# Editing a minibinder against a Shewanella TraR/DksA zinc finger protein

The target was the TraR/DksA C4-type zinc finger protein from Shewanella.

Target sequence: MVDQHINLQLAHIGMQLRSEIAILLTQQNMPLNDVDQLNGQDLSTLIDFLSLHKLTDEPVFERLMRLDAAICQLELGLYGLCSDCESEIEQSRLQSDPTEQRCEDCAKRHSQEHRQELRLNY

Starting minibinder: SREAQRAEYRRLWNGVVARAVRYMRMASDSEPAADILRIRLKLFGWLARKIREEDPELFRELRDEAERALAGDEFRQLDAAIDQ

Structure prediction before any mutation:
Amino acid sequence: MVDQHINLQLAHIGMQLRSEIAILLTQQNMPLNDVDQLNGQDLSTLIDFLSLHKLTDEPVFERLMRLDAAICQLELGLYGLCSDCESEIEQSRLQSDPTEQRCEDCAKRHSQEHRQELRLNY
Amino acid sequence: SREAQRAEYRRLWNGVVARAVRYMRMASDSEPAADILRIRLKLFGWLARKIREEDPELFRELRDEAERALAGDEFRQLDAAIDQ
């Protein structure tokens, strides 16, 4: 019963992301027929499509990847565990984003390491 | 049943492995893919340890199959994740 609630939340996010992807592809001047063909595709196909078209820097790509990871966690009985430290992710973070992969402390550490690695590449 | 459990573990193993391998190709060109690969390897490690504890014979079968099917560097990344 709890698992079915989480599944519905993840499915809703998947529908939202598919809509956002369709808008993105239209902005990239993709033919409408090609964009429409993605509506029935599974998540792995969407991820491969975005990668093939070099859209891996788009925010929607990371969100799609986090959704894919959250679905896998649910299948394995690991939903809600931090990927880095294996502690439970705070309930408030999961309520805000059901695809959250890290607890607050690990998310801060990851964000700090990412900013340090980027260097200012203006 | 034992046969149903083995089939379910095989399905989960094959899915997690296929996704990890898919993201290994992407990781050098995409920080989100590299980050997700790391998460996938941890999920694989957990699954592998669970199967090893509950059904060591199945674990050896699945590991041997992966070693034969995958490129050496792909297999080494998965194998290293088992005890991380």

All structures and binding outcomes here were computed, and none was measured in an experiment.

Trial 1. The binder's edits were R to V at position 19 and I to A at position 39. R19 had formed a salt bridge with target D68, and I39 had rested on target S83 and Q101. The pair was expected to reduce affinity greatly relative to the start. V19 met target C72, A39 kept only S83, and three salt bridges elsewhere disappeared while one formed. Poorer charge pairing and thinner packing probably both contributed.

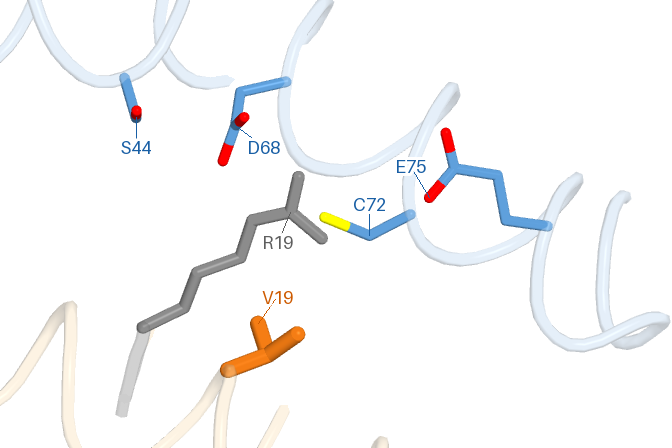
R to V at position 19 near target D68, C72 and E75, with the old side chain gray, the new one orange and target residues blue. Each close-up shows one of several predicted models, with close polar atoms joined by dashes; the discussion ignores those that don't recur across predictions.

Trial 2. The starting design received Y to V at position 23, K to F at 42 and L to R at 43. On the target, the tyrosine had touched I47 and M65 and hydrogen-bonded to D68, the lysine had bonded to the S83 backbone, and the leucine had covered C72, Q73 and L76. Affinity was expected to fall. V23 only grazed target M65, F42 lay against target E86, and R43 traded target C72 for S83. Losing two hydrogen bonds and putting charge beside a leucine were plausible costs.

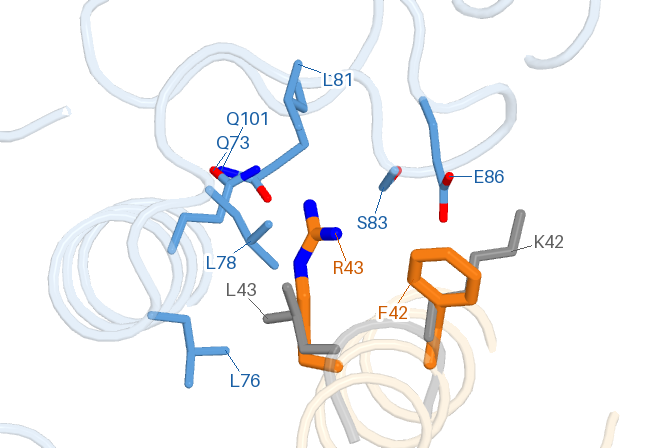
L to R at position 43 and K to F at 42, with target Q73, L76, S83 and E86.

Trial 3. Next came R to W at position 19, Y to I at 23 and I to S at 39. The first two residues had shared target D68, while the third had contacted target S83 and Q101. These edits were expected to reduce affinity. W19 hydrogen-bonded to D68 and lay across target A69 and C72, but I23 retained only target M65, and S39 hardly reached S83. The tryptophan's packing apparently could not offset what was lost.

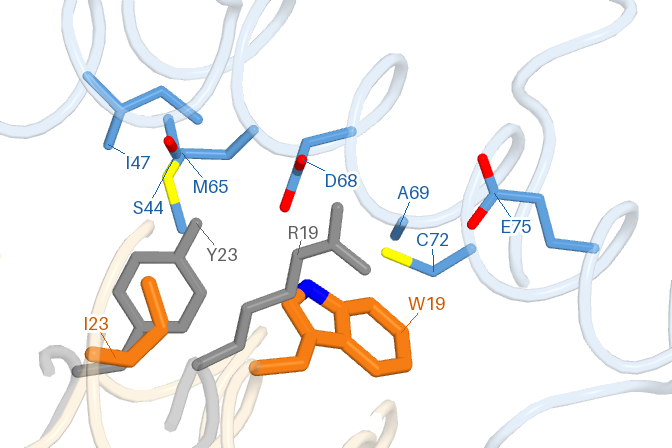
R to W at position 19 and Y to I at 23, with target M65, D68, A69 and C72.

Trial 4. This trial combined L to V at position 12, I to L at 36 and K to Q at 42. Their respective target partners had been L76, the M65 and R66 pair, and the S83 backbone. A large reduction in affinity was expected. V12 scarcely reached L76, L36 kept only M65, and Q42 touched S83 without the hydrogen bond. Even modest edits seemed costly together, suggesting that reach and branching mattered.

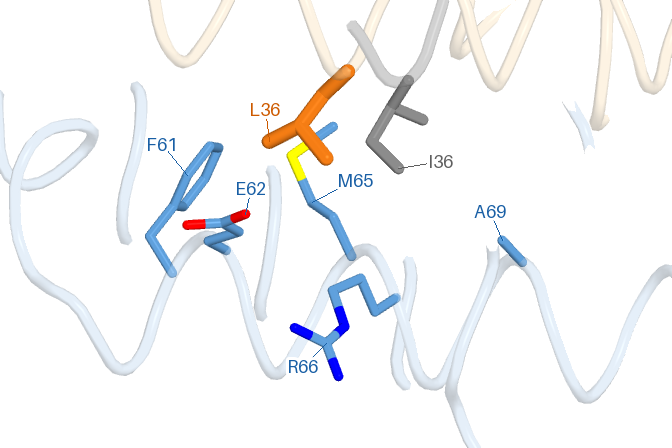
I to L at position 36, beside target M65 and R66.

Trial 5. The edits were L to G at position 12, P to K at 32 and R to Y at 38. L12 had touched target L76, P32 had sat against target F61 and E62, and R38 had lain near the similarly charged target R102. The set was expected to reduce affinity. K32 hydrogen-bonded to the target's D57 backbone but left F61, and Y38 bonded to target D84. L76 lost contact with binder positions 12 and 43, so lost nonpolar packing may have outweighed the new bonds.

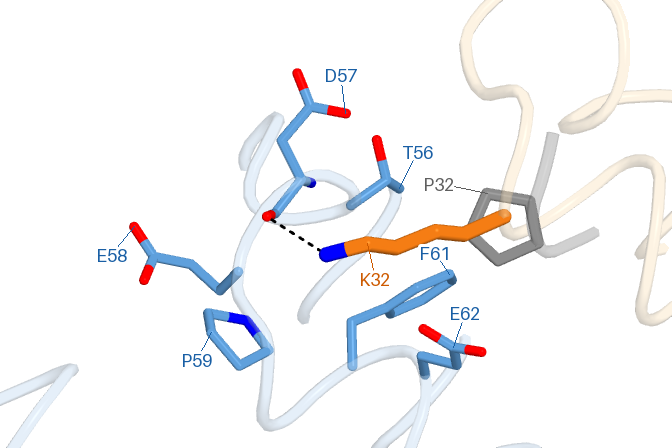
P to K at position 32, near target D57, F61 and E62.

Trial 6. Three charged residues changed: R to E at position 11, R to E at 22 and D to H at 35. They had formed salt bridges with target E75, D48 and R102, respectively. Predicted affinity dropped sharply. E11 had no lasting partner, E22 faced the negative D48, and H35 hydrogen-bonded to target R102 and H110. The likely problem was removing complementary charges while introducing repulsion.

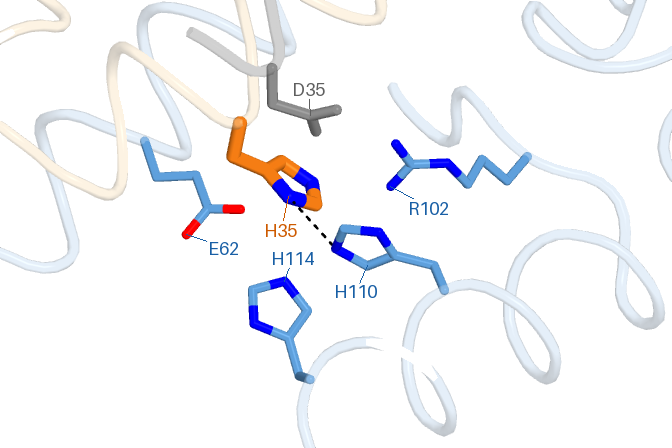
D to H at position 35, with target R102 and H110.

Trial 7. The binder took I to K at position 39 and R to K at 40. I39 had leaned on target S83 and Q101, while R40 had touched target C72 and engaged both the side chain and backbone of target D68. This was expected to reduce affinity substantially. K40 preserved only the D68 salt bridge. K39 gave up its packing and brought positive charge close to target R102, probably an unfavorable exchange.

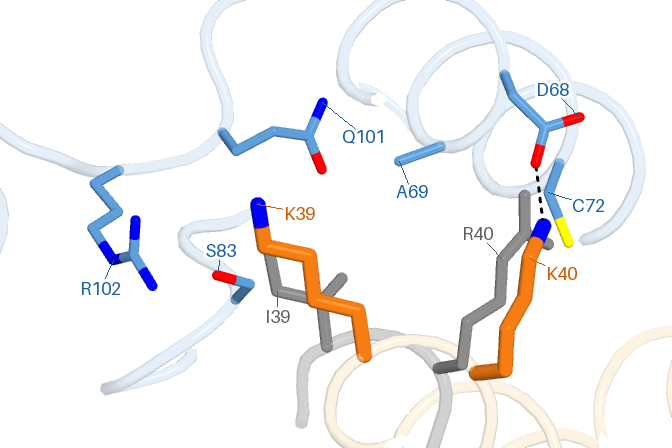
R to K at position 40 and I to K at 39, with target D68, S83, Q101 and R102.

Trial 8. The edits were S to D at loop position 28, A to V at 33 and L to M at 43. S28 had lacked a stable contact, A33 had brushed target F61 and M65, and L43 had covered target C72, Q73 and L76. Together they were expected to enhance affinity, and this became the best design so far. D28 hydrogen-bonded to target T56, V33 settled against F61, and the flexible M43 added target A69 to the leucine's partners. The gain plausibly came from extending the interface without sacrificing contacts, though no edit was tested alone.

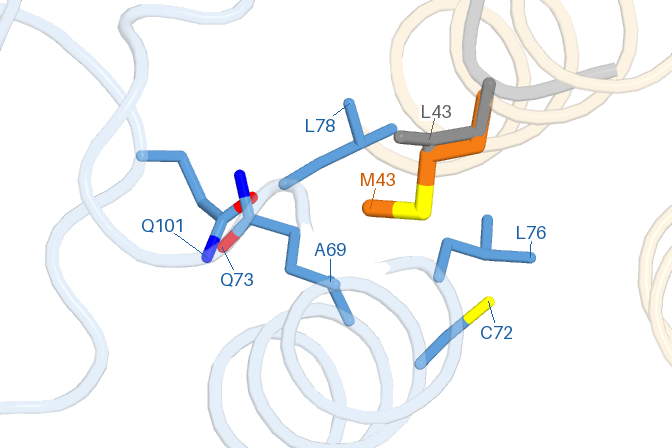
L to M at position 43, among target A69, C72, Q73 and L76.

Trial 9. That design received R to N at position 11, Y to R at 23 and R to K at 49. The arginines had only skimmed target E75 and E86, whereas Y23 had engaged target I47, M65 and D68. Reduced affinity was expected. N11 and K49 made no persistent contacts, and R23 paired with target D48. A salt bridge was perhaps a poor substitute for the tyrosine's combination of ring packing and hydrogen bonding.

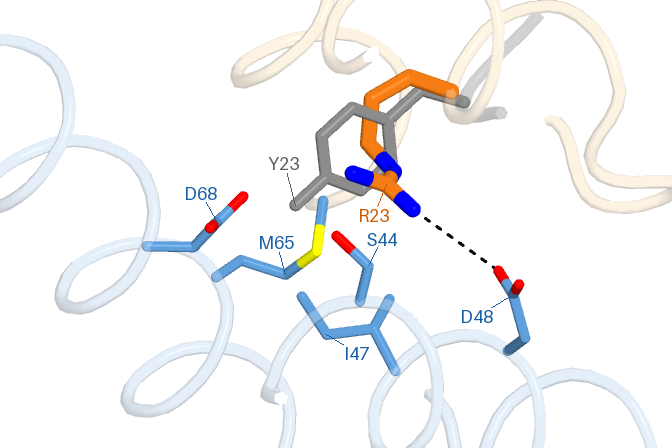
Y to R at position 23, with target I47, D48, M65 and D68.

Trial 10. In the binder's second helix, I to E at position 39 accompanied M to V at 43. I39 had contacted target S83 and Q101, and M43 had spanned target A69, C72, Q73 and L76. The pair was expected to reduce affinity markedly. E39 kept S83 and hydrogen-bonded to Q73 but lost Q101, while V43 made only glancing contacts. Valine was probably too short for that patch.

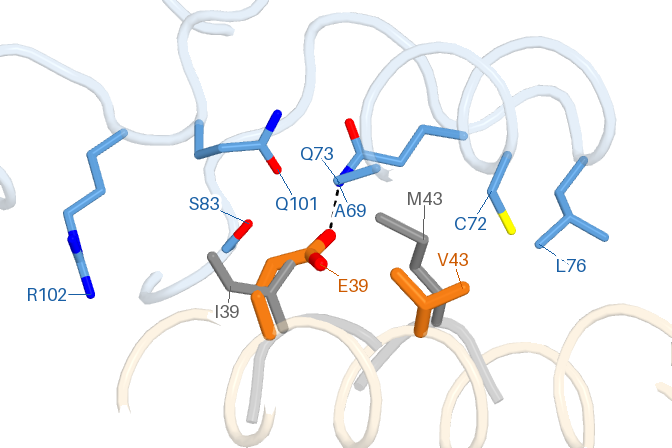
M to V at position 43 and I to E at 39, with target C72, Q73, L76 and S83.

Trial 11. Here the edits were L to T at position 12 and D to Y at 35. L12 had rested on target L76, and D35 had paired with target R102 and touched H110. Affinity was expected to be much lower. T12 barely met L76, which also lost binder L47, and Y35 lay against target Q101 and R102 with no charge to offer. Either the uncovered leucine or the missing salt bridge could have been responsible.

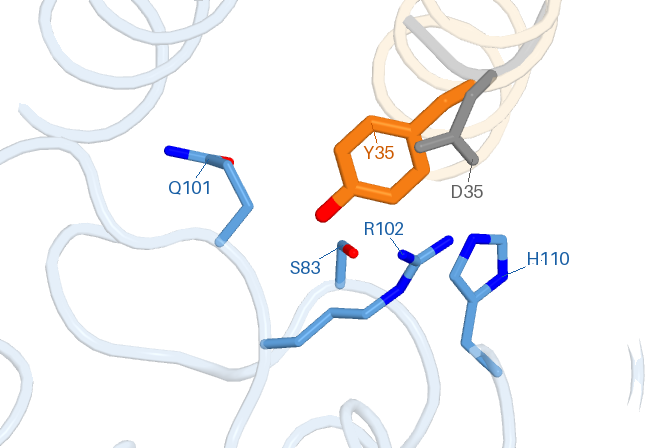
D to Y at position 35, near target Q101, R102 and H110.

Trial 12. This trial made G to S at position 15, A to R at 34 and R to Y at 38. Neither G15 nor A34 had held a target contact, and R38 had grazed target H110 and H114. Enhanced affinity was expected, and all three edits passed into the best design so far. R34 formed a salt bridge with target E117, Y38 packed against and hydrogen-bonded to target D84, and S15 had no steady partner. The new polar contacts may have helped, as might replacing a flexible glycine within a helix.

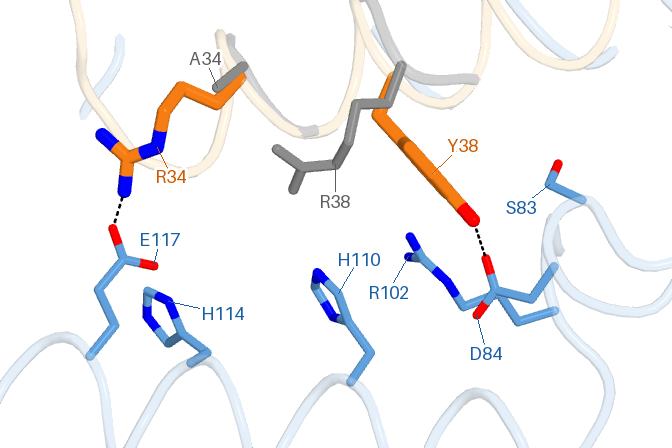
R to Y at position 38 and A to R at 34, with target D84, R102 and E117.

Trial 13. Y to K at position 23 was paired with D to A at 28. Y23 had touched target I47 and hydrogen-bonded to D68, and D28 had bonded to target T56. The combination was expected to reduce affinity greatly. K23 merely brushed target I47 and D48, A28 skimmed target S51, and binder R11, R19 and R22 each lost a contact. Removing both hydrogen bonds may have loosened the first helix and adjoining loop.

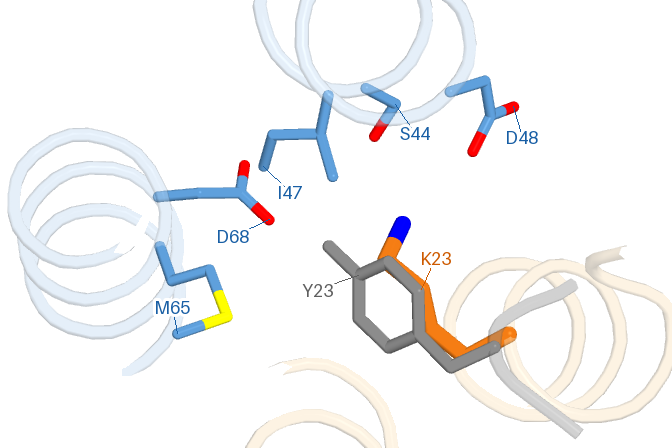
Y to K at position 23, near target I47, D48 and D68.

Trial 14. The edits were R to K at position 11 and E to H at 31. R11 had formed a salt bridge with target E75, while E31 had hydrogen-bonded to target H110 and touched H114. The prediction was for reduced affinity. H31 kept both histidine partners, but K11 no longer held E75. That loss might have mattered, although with contacts also gained elsewhere the cause was unclear.

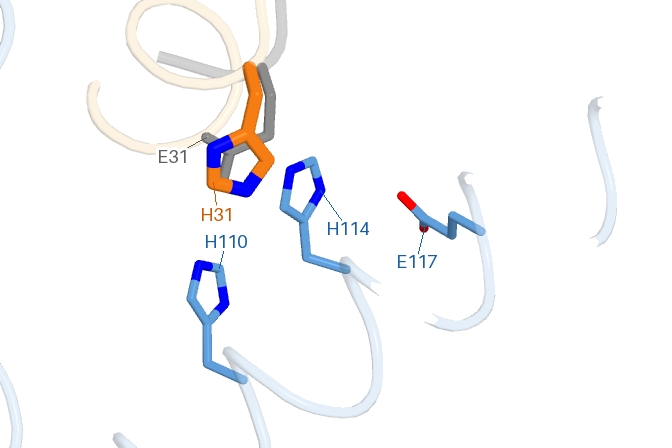
E to H at position 31, beside target H110 and H114.

Trial 15. The second helix took P to G at position 32, I to L at 36 and I to N at 39. These residues had sat against target F61, M65 and Q101, respectively. A steep loss of affinity was expected. L36 still met M65, but G32 lost its contact, N39 only grazed target S83 and Q101, and binder E31 lost its bond to target H110. Thinner nonpolar packing along the helix was a likely cause.

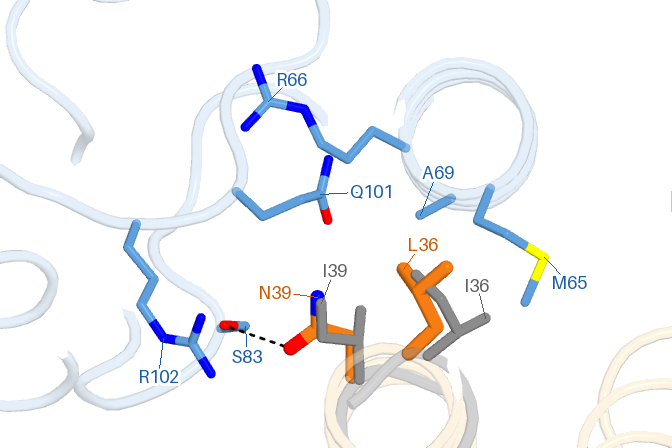
I to N at position 39 and I to L at 36, with target M65, S83 and Q101.

Trial 16. Next were Y to R at position 38 and R to T at 40. Y38 had hydrogen-bonded to target D84, and R40 had paired with target D68 and touched C72. The edits were expected to enhance affinity, giving a new best design so far. R38 again sat near the positive target R102, and T40 had no stable contact, so neither explained the gain directly. However, binder S15 now bonded to target E75, V16 reached target C72, and R19 packed against target D68. A smaller residue at 40 may have let the first helix settle closer.

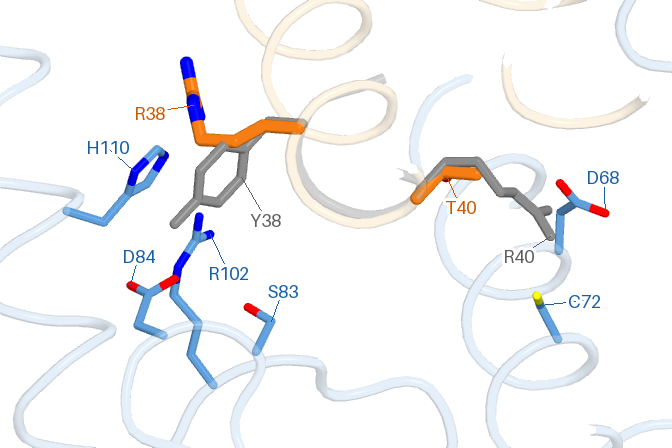
Y to R at position 38 and R to T at 40, with target D68, C72, D84 and R102.

Trial 17. That design received V to S at position 16, R to T at 19 and D to L at 35. V16 had covered target C72 and L76, R19 had bridged target D68 and E75, and D35 had paired with target R102. This was expected to reduce affinity severely. The binder could not be placed reliably, leaving no new contacts to interpret. Removing charged anchors from both helices, along with a nonpolar contact, was presumably too much.

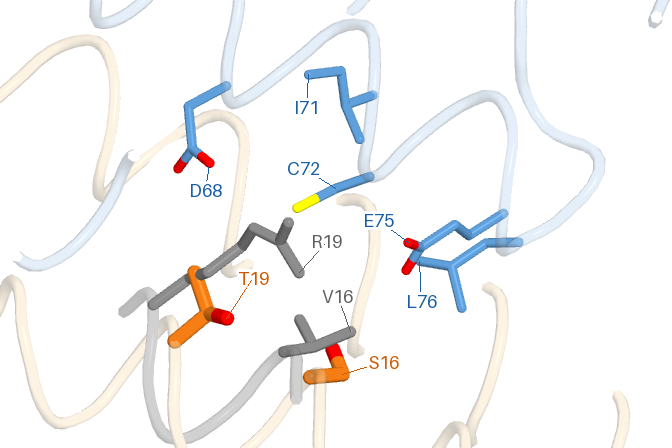
R to T at position 19 and V to S at 16, with target D68, C72, E75 and L76.

Trial 18. D to Y at position 35 came with I to H at 39. D35 had engaged target R102 and H110, and I39 had lain on target S83 and Q101. Expected affinity fell far below that of the best design so far. Y35 hydrogen-bonded to S83 and H39 to Q101, but the R102 salt bridge vanished, and binder V16, R19 and E31 each lost a contact. The bulkier rings may have shifted the binder, compounding the lost charge pair.

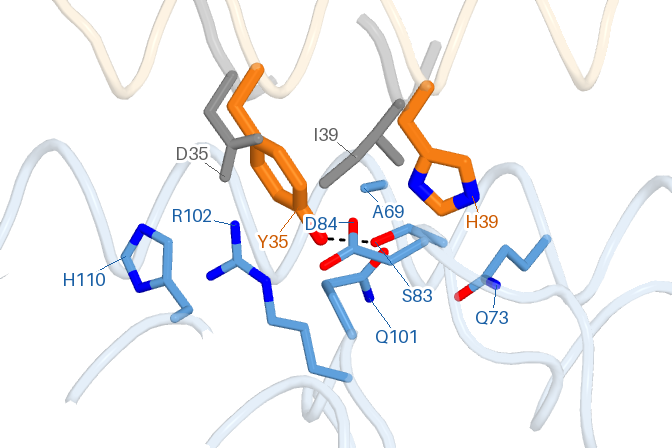
I to H at position 39 and D to Y at 35, with target S83, Q101, R102 and H110.

The best design overall came from trial 16, with a confidently modelled interface and a predicted affinity far above that of the start. It carried G to S at position 15, S to D at 28, A to V at 33, A to R at 34, R to T at 40 and L to M at 43. Position 38 had returned to arginine.

Final sequence: SREAQRAEYRRLWNSVVARAVRYMRMADDSEPVRDILRITLKMFGWLARKIREEDPELFRELRDEAERALAGDEFRQLDAAIDQ

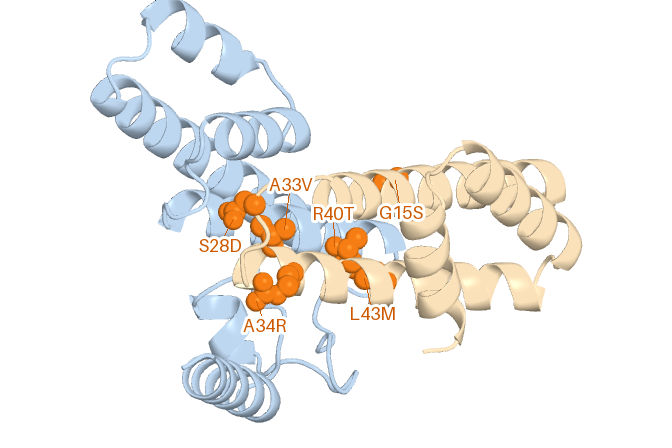
The final complex, with the target pale blue, the binder pale orange and side chains that differ from the start as orange spheres.

Because edits always came in groups, preferences at single positions remained inferences. The predictions favored nonpolar binder side chains with enough reach: L12, V16, M43 and L47 around target L76, W46 on target L78, and M26, P32, V33 and I36 along the target stretch from F61 to R66. They also favored isoleucine at 39 against target S83 and Q101, and tyrosine at 23, which joined packing on target M65 with a hydrogen bond to D68. Every design that replaced either fared worse.

Around this packing, the predictions favored complementary charges, with binder R19 and R22 facing target D68, E75 and D48, and binder D35 facing target R102. Small polar residues at 15 and 28 supplied hydrogen bonds to target E75 and T56, while position 40 did well with threonine and needed no salt bridge. The changes to avoid were shortening the nonpolar anchors, introducing charge at 23, 39 or 43, and removing or reversing the charges at 19, 22 and 35, even when the replacement made new hydrogen bonds.